# Nanobody design against a DUF7344 domain-containing protein from Natrinema

Target sequence: MAQTRQATLETDTVFTILSNTTHRSLLWYLSAVERATVRELAGHLAPSNDDGSDSRLESHQSALVALTHDHLPRLAAYGVVDYDRSADDVTIGPNFDEVKPFLTQFEDVEIDSVE

Starting nanobody (each chain is numbered sequentially): QVQLVESGGGLVQAGGSLRLSCGASGTTSIFLAMGWYRQASGKQRELVASILDDGRTNYADSVKGRFTISRDNAKNTVYLQMNSLKPEDTAVYYCKAQDEPGGIYGEYWGQGTQVTVSS

This is the structural model for those sequences.
């Protein structure tokens, strides 16, 4: 007798992943495109808005560093994304579907829990 | 309230073409992404094509070179030009739109339009 699906991620782990606003933005973007380069993801996190601010360029460079050093390796370790460092390529991973349903509800929970 | 309405489906012979349209009403904001999914009878819904607010596009391998997605941000409308149609393309086609992240994570779907490709 086999069960249909076994969750790979604990609920606490999903909330830990989704408590990070950078993770929520990345995963939402990836749900639309399923594949992106790190440069594209960094551009999404630190968008340029035509004002030409130097702080936006620094934010983009900071986003690139944080993505490659922290966020993408961490999400890849959970199987939520597949991160190919040599190709600068990020795709949705095998555990992505375990996280996405909570993402669409997470904003209400986090807002309600603000202290 | 956001509503998505698809049009342009129908019956076409293999090798033929159809153009799907999907208009969004109930918002003036530009969506992060609009796209098309399809669901054949007895199968799961799958991504066909998506297009971001910056114009970047994404296609399923099975439709690359045959389908072209485009959007008109002023009309909040997404289009799918489907050429060289095959019987395997027969499905209900659904329009999807996604809000920008950072507020709510709104995801909206149309009711679907049937595309039938006869051999």

All structures and binding effects described here are computed predictions, and none has been measured.

## CDR2 and CDR1 near the target's Tyr29

What does Arg56Asp, in the nanobody's CDR2, do to the starting design?

Prediction: Binding is improved, and this variant becomes the current lead. Arg56 forms a hydrogen bond with the target's Tyr29 and a salt bridge with its Glu40, whereas Asp56 has no stable partner. Elsewhere, the nanobody's Gln98 gains a hydrogen bond to the backbone of target Ala32, and its Asn58 loses one to the backbone of target Val33. These contacts do not readily explain the gain, but the salt bridge appears dispensable.

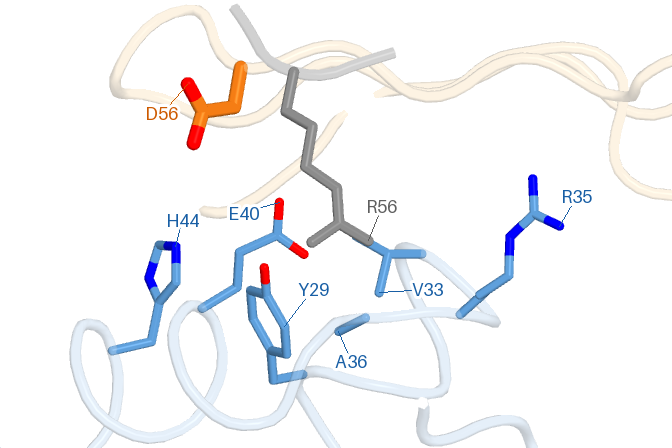
Arg56Asp near target Tyr29, Val33 and Glu40, with the old side chain in gray, the new one in orange and target residues in blue. In every panel, a dashed line is a polar contact in that particular model; only those that persist from model to model count as bonds in the text.

How does Leu32Tyr in CDR1 compare with the current lead?

Prediction: Predicted affinity rises, so Tyr32 is carried forward alongside Asp56. Leucine only grazes the target's Trp28. Tyrosine rests against target Trp28, Tyr29 and His44 and hydrogen-bonds to the histidine, although the nanobody's Gln98 loses a hydrogen bond to target Ser31. A longer, flat ring with a polar tip probably suits this aromatic patch better than leucine does.

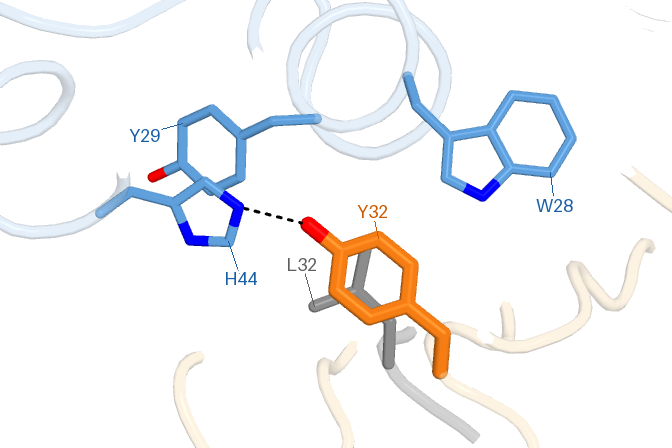
Leu32Tyr beside target Trp28, Tyr29 and His44.

## CDR3 around the target's Trp28

What happens when CDR3 takes Gln98Leu, Gly103Trp and Tyr105Trp together?

Prediction: Binding is greatly reduced, and the mutations are dropped. In the current lead, Gln98 hydrogen-bonds to the backbone of target Trp28 and Ala32, Gly103 makes a backbone hydrogen bond with target Asp108, and Tyr105 lies against target Arg24, Trp28 and Leu103. The variant cannot be placed reliably on the target. Leucine lacks glutamine's amide and the tryptophans add bulk, but these effects cannot be separated.

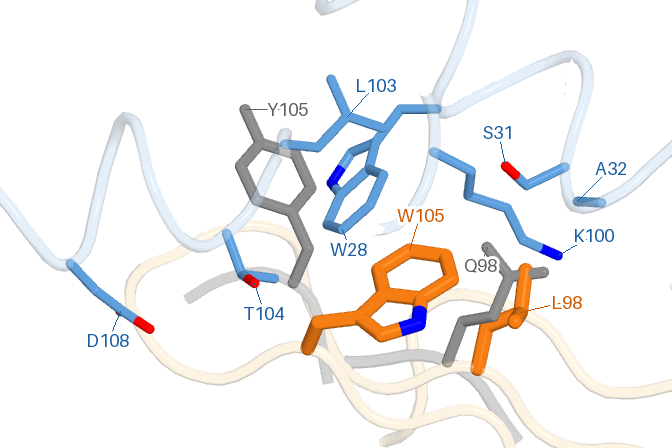
Gln98Leu and Tyr105Trp with target Trp28, Ser31, Ala32, Lys100 and Leu103.

Does Gly106Arg, also in CDR3, make a difference?

Prediction: Binding is essentially unchanged, and the current lead keeps Gly106. Glycine hardly reaches the target's Trp28, and arginine finds no lasting contact. The nanobody's Tyr105 gains packing against target Ser31 and Lys100, while its Tyr32 and Gln98 slip off target Trp28 and Gln98 loses its bond to the target's Ala32 backbone. Gains and losses may roughly cancel.

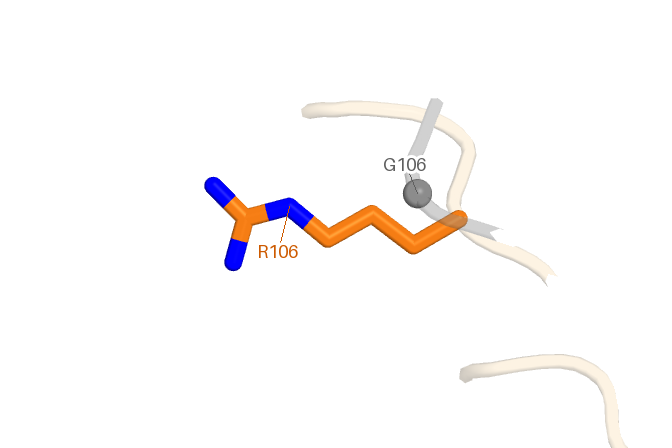
Gly106Arg, with no target residue close enough to be drawn.

What is the effect of shortening a CDR3 side chain with Gln98Asn?

Prediction: Predicted affinity falls steeply, so Gln98 stays. Glutamine nestles against target Trp28, Ser31 and Ala32 and bonds to the backbone of that helix. With asparagine, no dependable binding arrangement emerges. The amide is the same but sits one carbon closer to the main chain, which suggests that reach matters here as well as polarity.

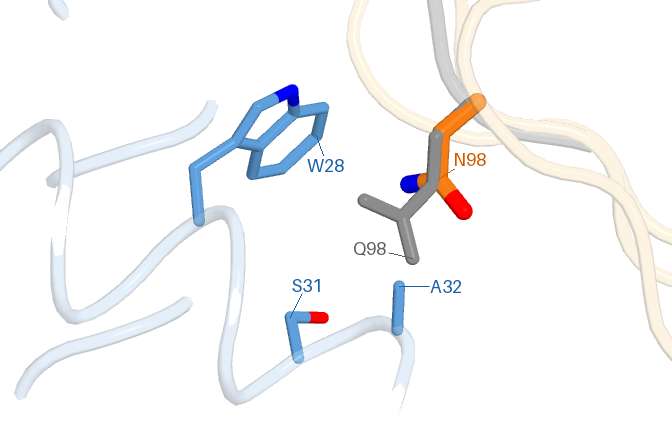
Gln98Asn laid onto the earlier design's pose, beside target Trp28, Ser31 and Ala32.

## CDR1 and CDR2 around the target's His44 and Val33

How does the nanobody fare with Tyr32Thr, Leu52Ile and Asn58Tyr?

Prediction: The combination is expected to reduce affinity sharply and is set aside. In the current lead, Tyr32 covers the target's aromatic patch, Leu52 leans on target Tyr29 and Val33, and Asn58 also touches Val33. The variant's position on the target is uncertain. Threonine is probably too short to replace the ring, though either CDR2 mutation could also be responsible.

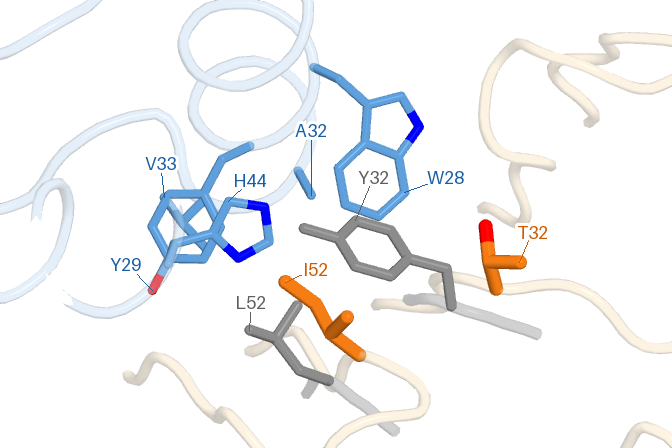
Tyr32Thr and Leu52Ile with target Trp28, Tyr29, Val33 and His44.

What follows from Tyr32Phe, which removes a hydroxyl from CDR1?

Prediction: The mutation is predicted to be harmful, and Tyr32 is retained. Phenylalanine still lies against target Trp28, Tyr29 and His44 but cannot hydrogen-bond to the histidine. The nanobody's Tyr105 also loses its bond to target Arg24, and new contacts from Gln98 to target Ser31 and from Tyr105 to target Thr104 seem not to compensate. The hydroxyl thus appears to add something beyond the ring's packing.

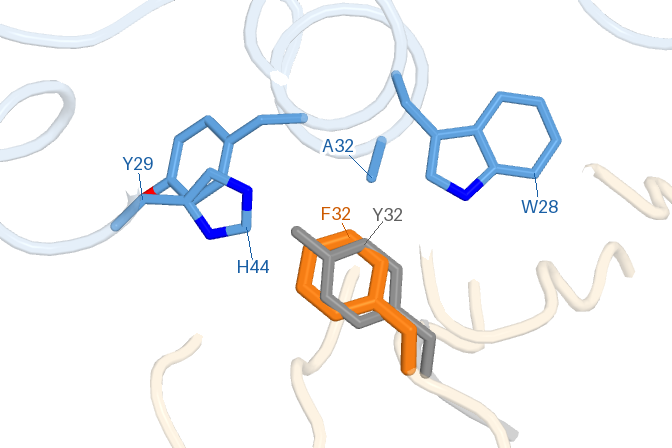
Tyr32Phe next to target Trp28, Tyr29 and His44.

Where does Asn58Ser in CDR2 leave the design?

Prediction: This mutation is predicted to be harmless but brings no clear benefit, so Asn58 remains. Both side chains touch the target's Val33, and the nanobody's Gln98 regains its hydrogen bond to target Ser31. Either small polar residue seems able to supply this modest contact.

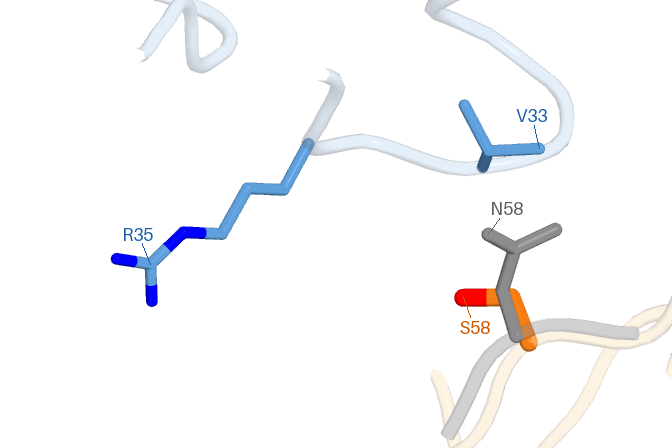
Asn58Ser near target Val33 and Arg35.

## CDR3 toward the target's Arg24 and Lys100

What does an acidic side chain do in CDR3, with Tyr105Glu?

Prediction: Predicted affinity falls, and the current lead stands. Tyrosine spreads across target Arg24, Trp28 and Leu103 and hydrogen-bonds to the arginine. Glutamate could in principle pair with that arginine, yet it only brushes target Thr104. The nanobody's framework Tyr37 gains a hydrogen bond to target Glu34, while its Gln98 loses the one to target Ala32. The loss of broad ring packing is a likely cause.

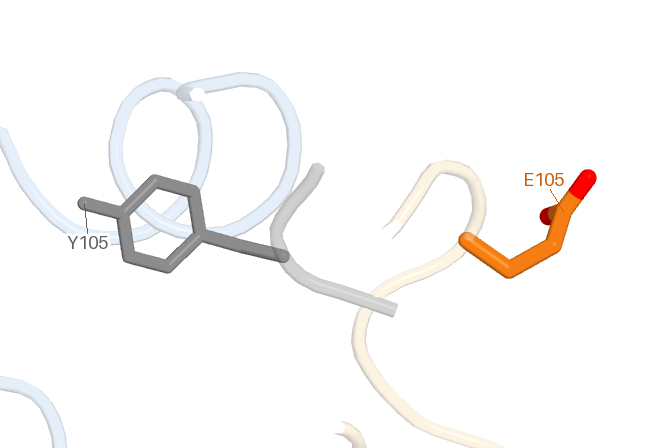
Tyr105Glu with the old binder laid onto the new pose and no target residue near enough to be drawn.

And what of Tyr32Phe combined with Tyr105Val and Glu107Lys?

Prediction: Binding is strongly reduced, and none of these mutations is kept. No trustworthy complex is obtained. The set removes the hydroxyl that bonds to target His44 and the ring that covers target Arg24 and Trp28. It also puts a positive charge where the nanobody's Glu107 forms a salt bridge with target Lys100. Tyr32Phe is unfavorable alone, but the shares of the other two are unknown.

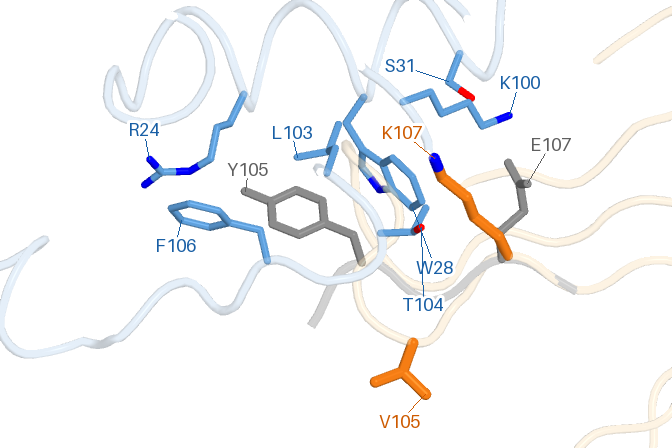
Tyr105Val and Glu107Lys laid onto the earlier design's pose, near target Arg24, Trp28, Lys100 and Leu103.

## CDR2 and CDR3 across the binding face

How does the interface respond to Ser50Lys in CDR2?

Prediction: The mutation is predicted to be very harmful, so Ser50 stays. Serine hydrogen-bonds to the backbone of target Ala32, which places it close against the helix. With lysine, the nanobody has no convincing placement. There is probably too little room for a long, charged side chain, even with the target's acidic Glu34 nearby.

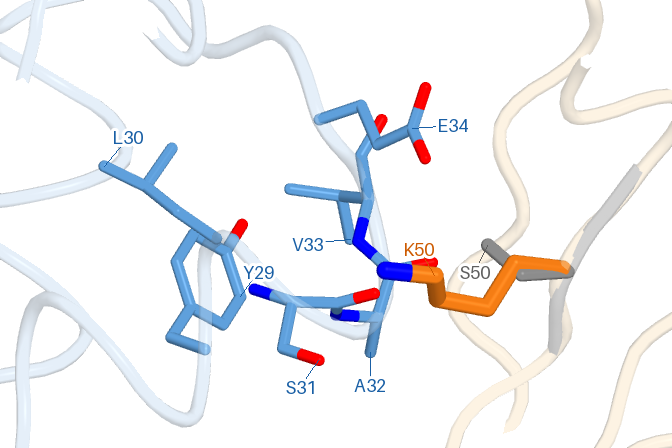
Ser50Lys laid onto the earlier design's pose, beside target Ser31, Ala32, Val33 and Glu34.

What comes of Pro101Val, Gly103Lys and Glu107Asp in CDR3?

Prediction: Predicted affinity drops a long way, and the current lead is unaltered. In that design, Pro101 rests on target Trp28, Gly103 bonds to the backbone of target Asp108, and Glu107 pairs with target Lys100. The variant's binding geometry is unresolved. Replacing proline and glycine may reshape the loop, and aspartate may fall short of the lysine, but this round tests neither idea separately.

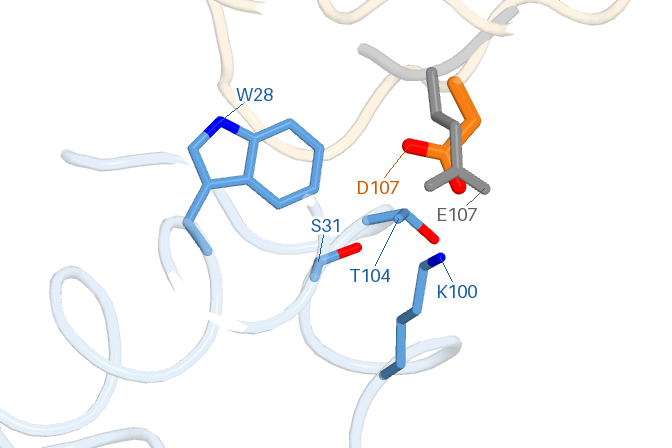
Glu107Asp laid onto the earlier design's pose, near target Trp28, Ser31, Lys100 and Thr104.

What results from Leu52Phe and Asp56Arg in CDR2, together with Ile104Ser in CDR3?

Prediction: The set is expected to enhance affinity, and all three mutations enter the current lead. Phe52 keeps leucine's contacts with target Tyr29 and Val33 and adds target Ala32. The restored Arg56 again hydrogen-bonds to target Tyr29, without its original salt bridge. Ser104, like isoleucine, only skims target Phe106 and Glu107, while the nanobody's Tyr105 gains contact with target Thr104. Fuller packing by Phe52 is a plausible contributor, but no mutation can be credited alone, especially since removing Arg56 was favorable earlier.

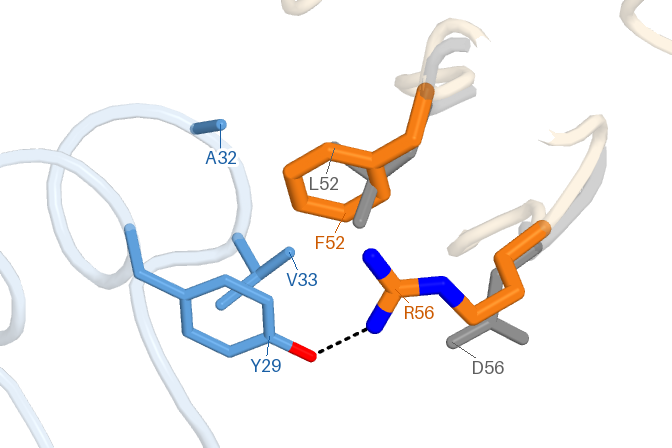
Leu52Phe and Asp56Arg beside target Tyr29, Ala32 and Val33.

## CDR3 from the target's Trp28 to its Asp108

How do the aliphatic replacements Gln98Val, Pro101Ile and Tyr105Leu perform?

Prediction: Binding is severely reduced, and the variant is discarded. In the current lead, all three original residues touch target Trp28. Gln98 also bonds to the helix backbone, and Tyr105 now hydrogen-bonds to target Asp108. The variant settles into no credible arrangement. Its new side chains cannot form hydrogen bonds, and hydrophobicity alone seems a poor substitute for shape and polar contacts.

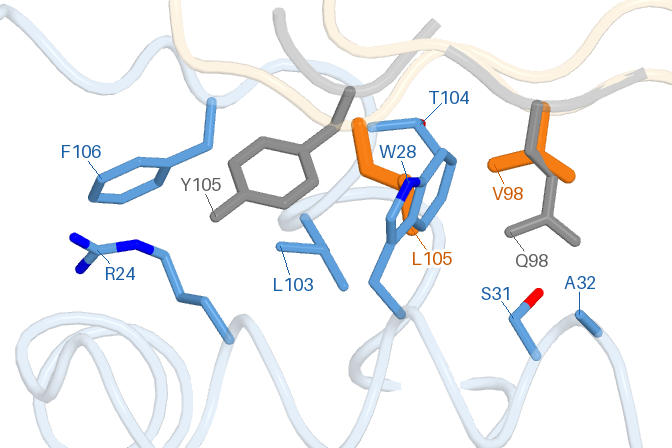
Gln98Val and Tyr105Leu laid onto the earlier design's pose, with target Arg24, Trp28, Ala32 and Leu103.

What is the outcome of Lys96Gly, Gly103Asp and Gly106Arg?

Prediction: Together they are predicted to be highly harmful and are not adopted. The complex cannot be modelled with confidence. Lys96 sits near the like-charged target Lys100 but also hydrogen-bonds to the backbone of target Ser31, a bond that glycine forfeits. Asp103 could bring negative charge close to target Asp108. Gly106Arg was neutral in an earlier lead, so suspicion falls tentatively on the other two.

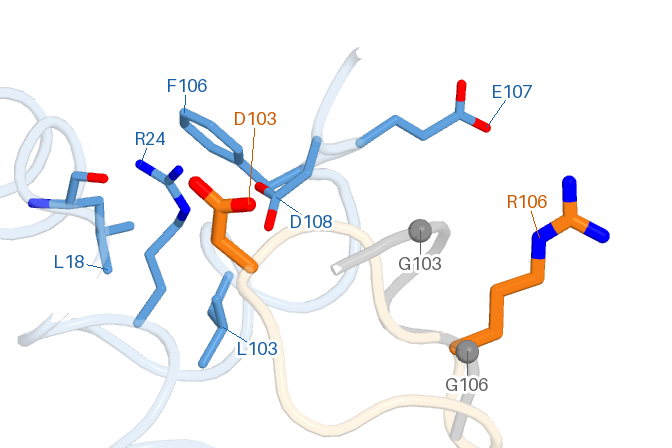
Gly103Asp and Gly106Arg laid onto the earlier design's pose, near target Arg24, Phe106, Glu107 and Asp108.

What happens with the charged substitutions Lys96Arg, Gly106Asp and Glu107Arg?

Prediction: Predicted affinity falls sharply, leaving the current lead in place. No reliable docking geometry is found. Arg96 would keep a positive charge near target Lys100, and Arg107 would add another in place of the salt bridge. Repulsion is a reasonable guess, though Asp106, replacing a glycine at the fringe of target Trp28, might also disturb the loop.

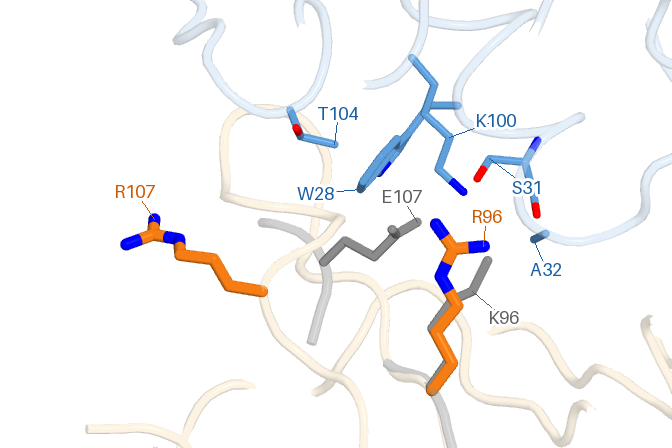
Lys96Arg and Glu107Arg laid onto the earlier design's pose, near target Trp28, Ser31 and Lys100.

## The overall best design

The best design comes from round 13 and differs from the start by Leu32Tyr, Leu52Phe and Ile104Ser, with position 56 back to arginine. Its predicted binding is greatly improved over the start, although confidence in the modelled interface is only moderate.

Final nanobody: QVQLVESGGGLVQAGGSLRLSCGASGTTSIFYAMGWYRQASGKQRELVASIFDDGRTNYADSVKGRFTISRDNAKNTVYLQMNSLKPEDTAVYYCKAQDEPGGSYGEYWGQGTQVTVSS

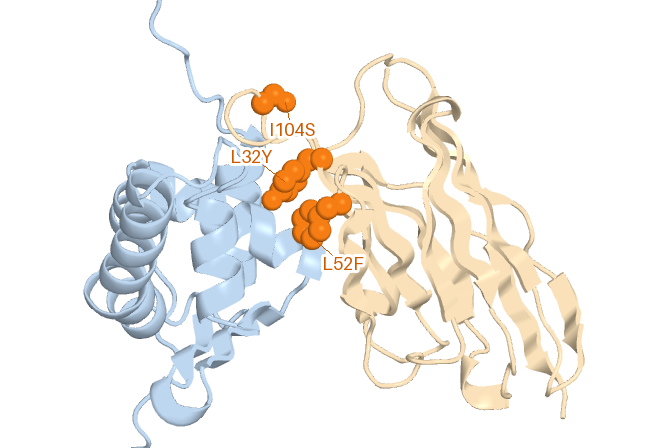
The whole final complex, with the target in pale blue, the nanobody in pale orange and side chains that differ from the start as orange spheres.

## What this target wants from a binder

The predictions favor a nanobody that covers the target's helix from Trp28 to Val33 with rings and hydrogen-bonds to its backbone. Single mutations give the firmest guidance on the nanobody's side chains: a small polar serine at 50, glutamine's reach at 98, and tyrosine at 32 and 105. Tyr32 outperforms leucine and phenylalanine against the target's aromatic patch, although its hydrogen bond to target His44 is absent from the final model. Tyr105 spans target Arg24, Trp28, Leu103 and the loop around Asp108.

Support for the nanobody's Phe52, Lys96, Pro101, Gly103 and Glu107 is less direct, since they change only in combinations. The models favor keeping them, including the acid at 107 opposite target Lys100. Nanobody positions 56, 58, 104 and 106 look more tolerant.

The predictions argue against a long, charged residue at 50, a shorter amide at 98, an acid at 105, and changing several of CDR3's contact residues at once.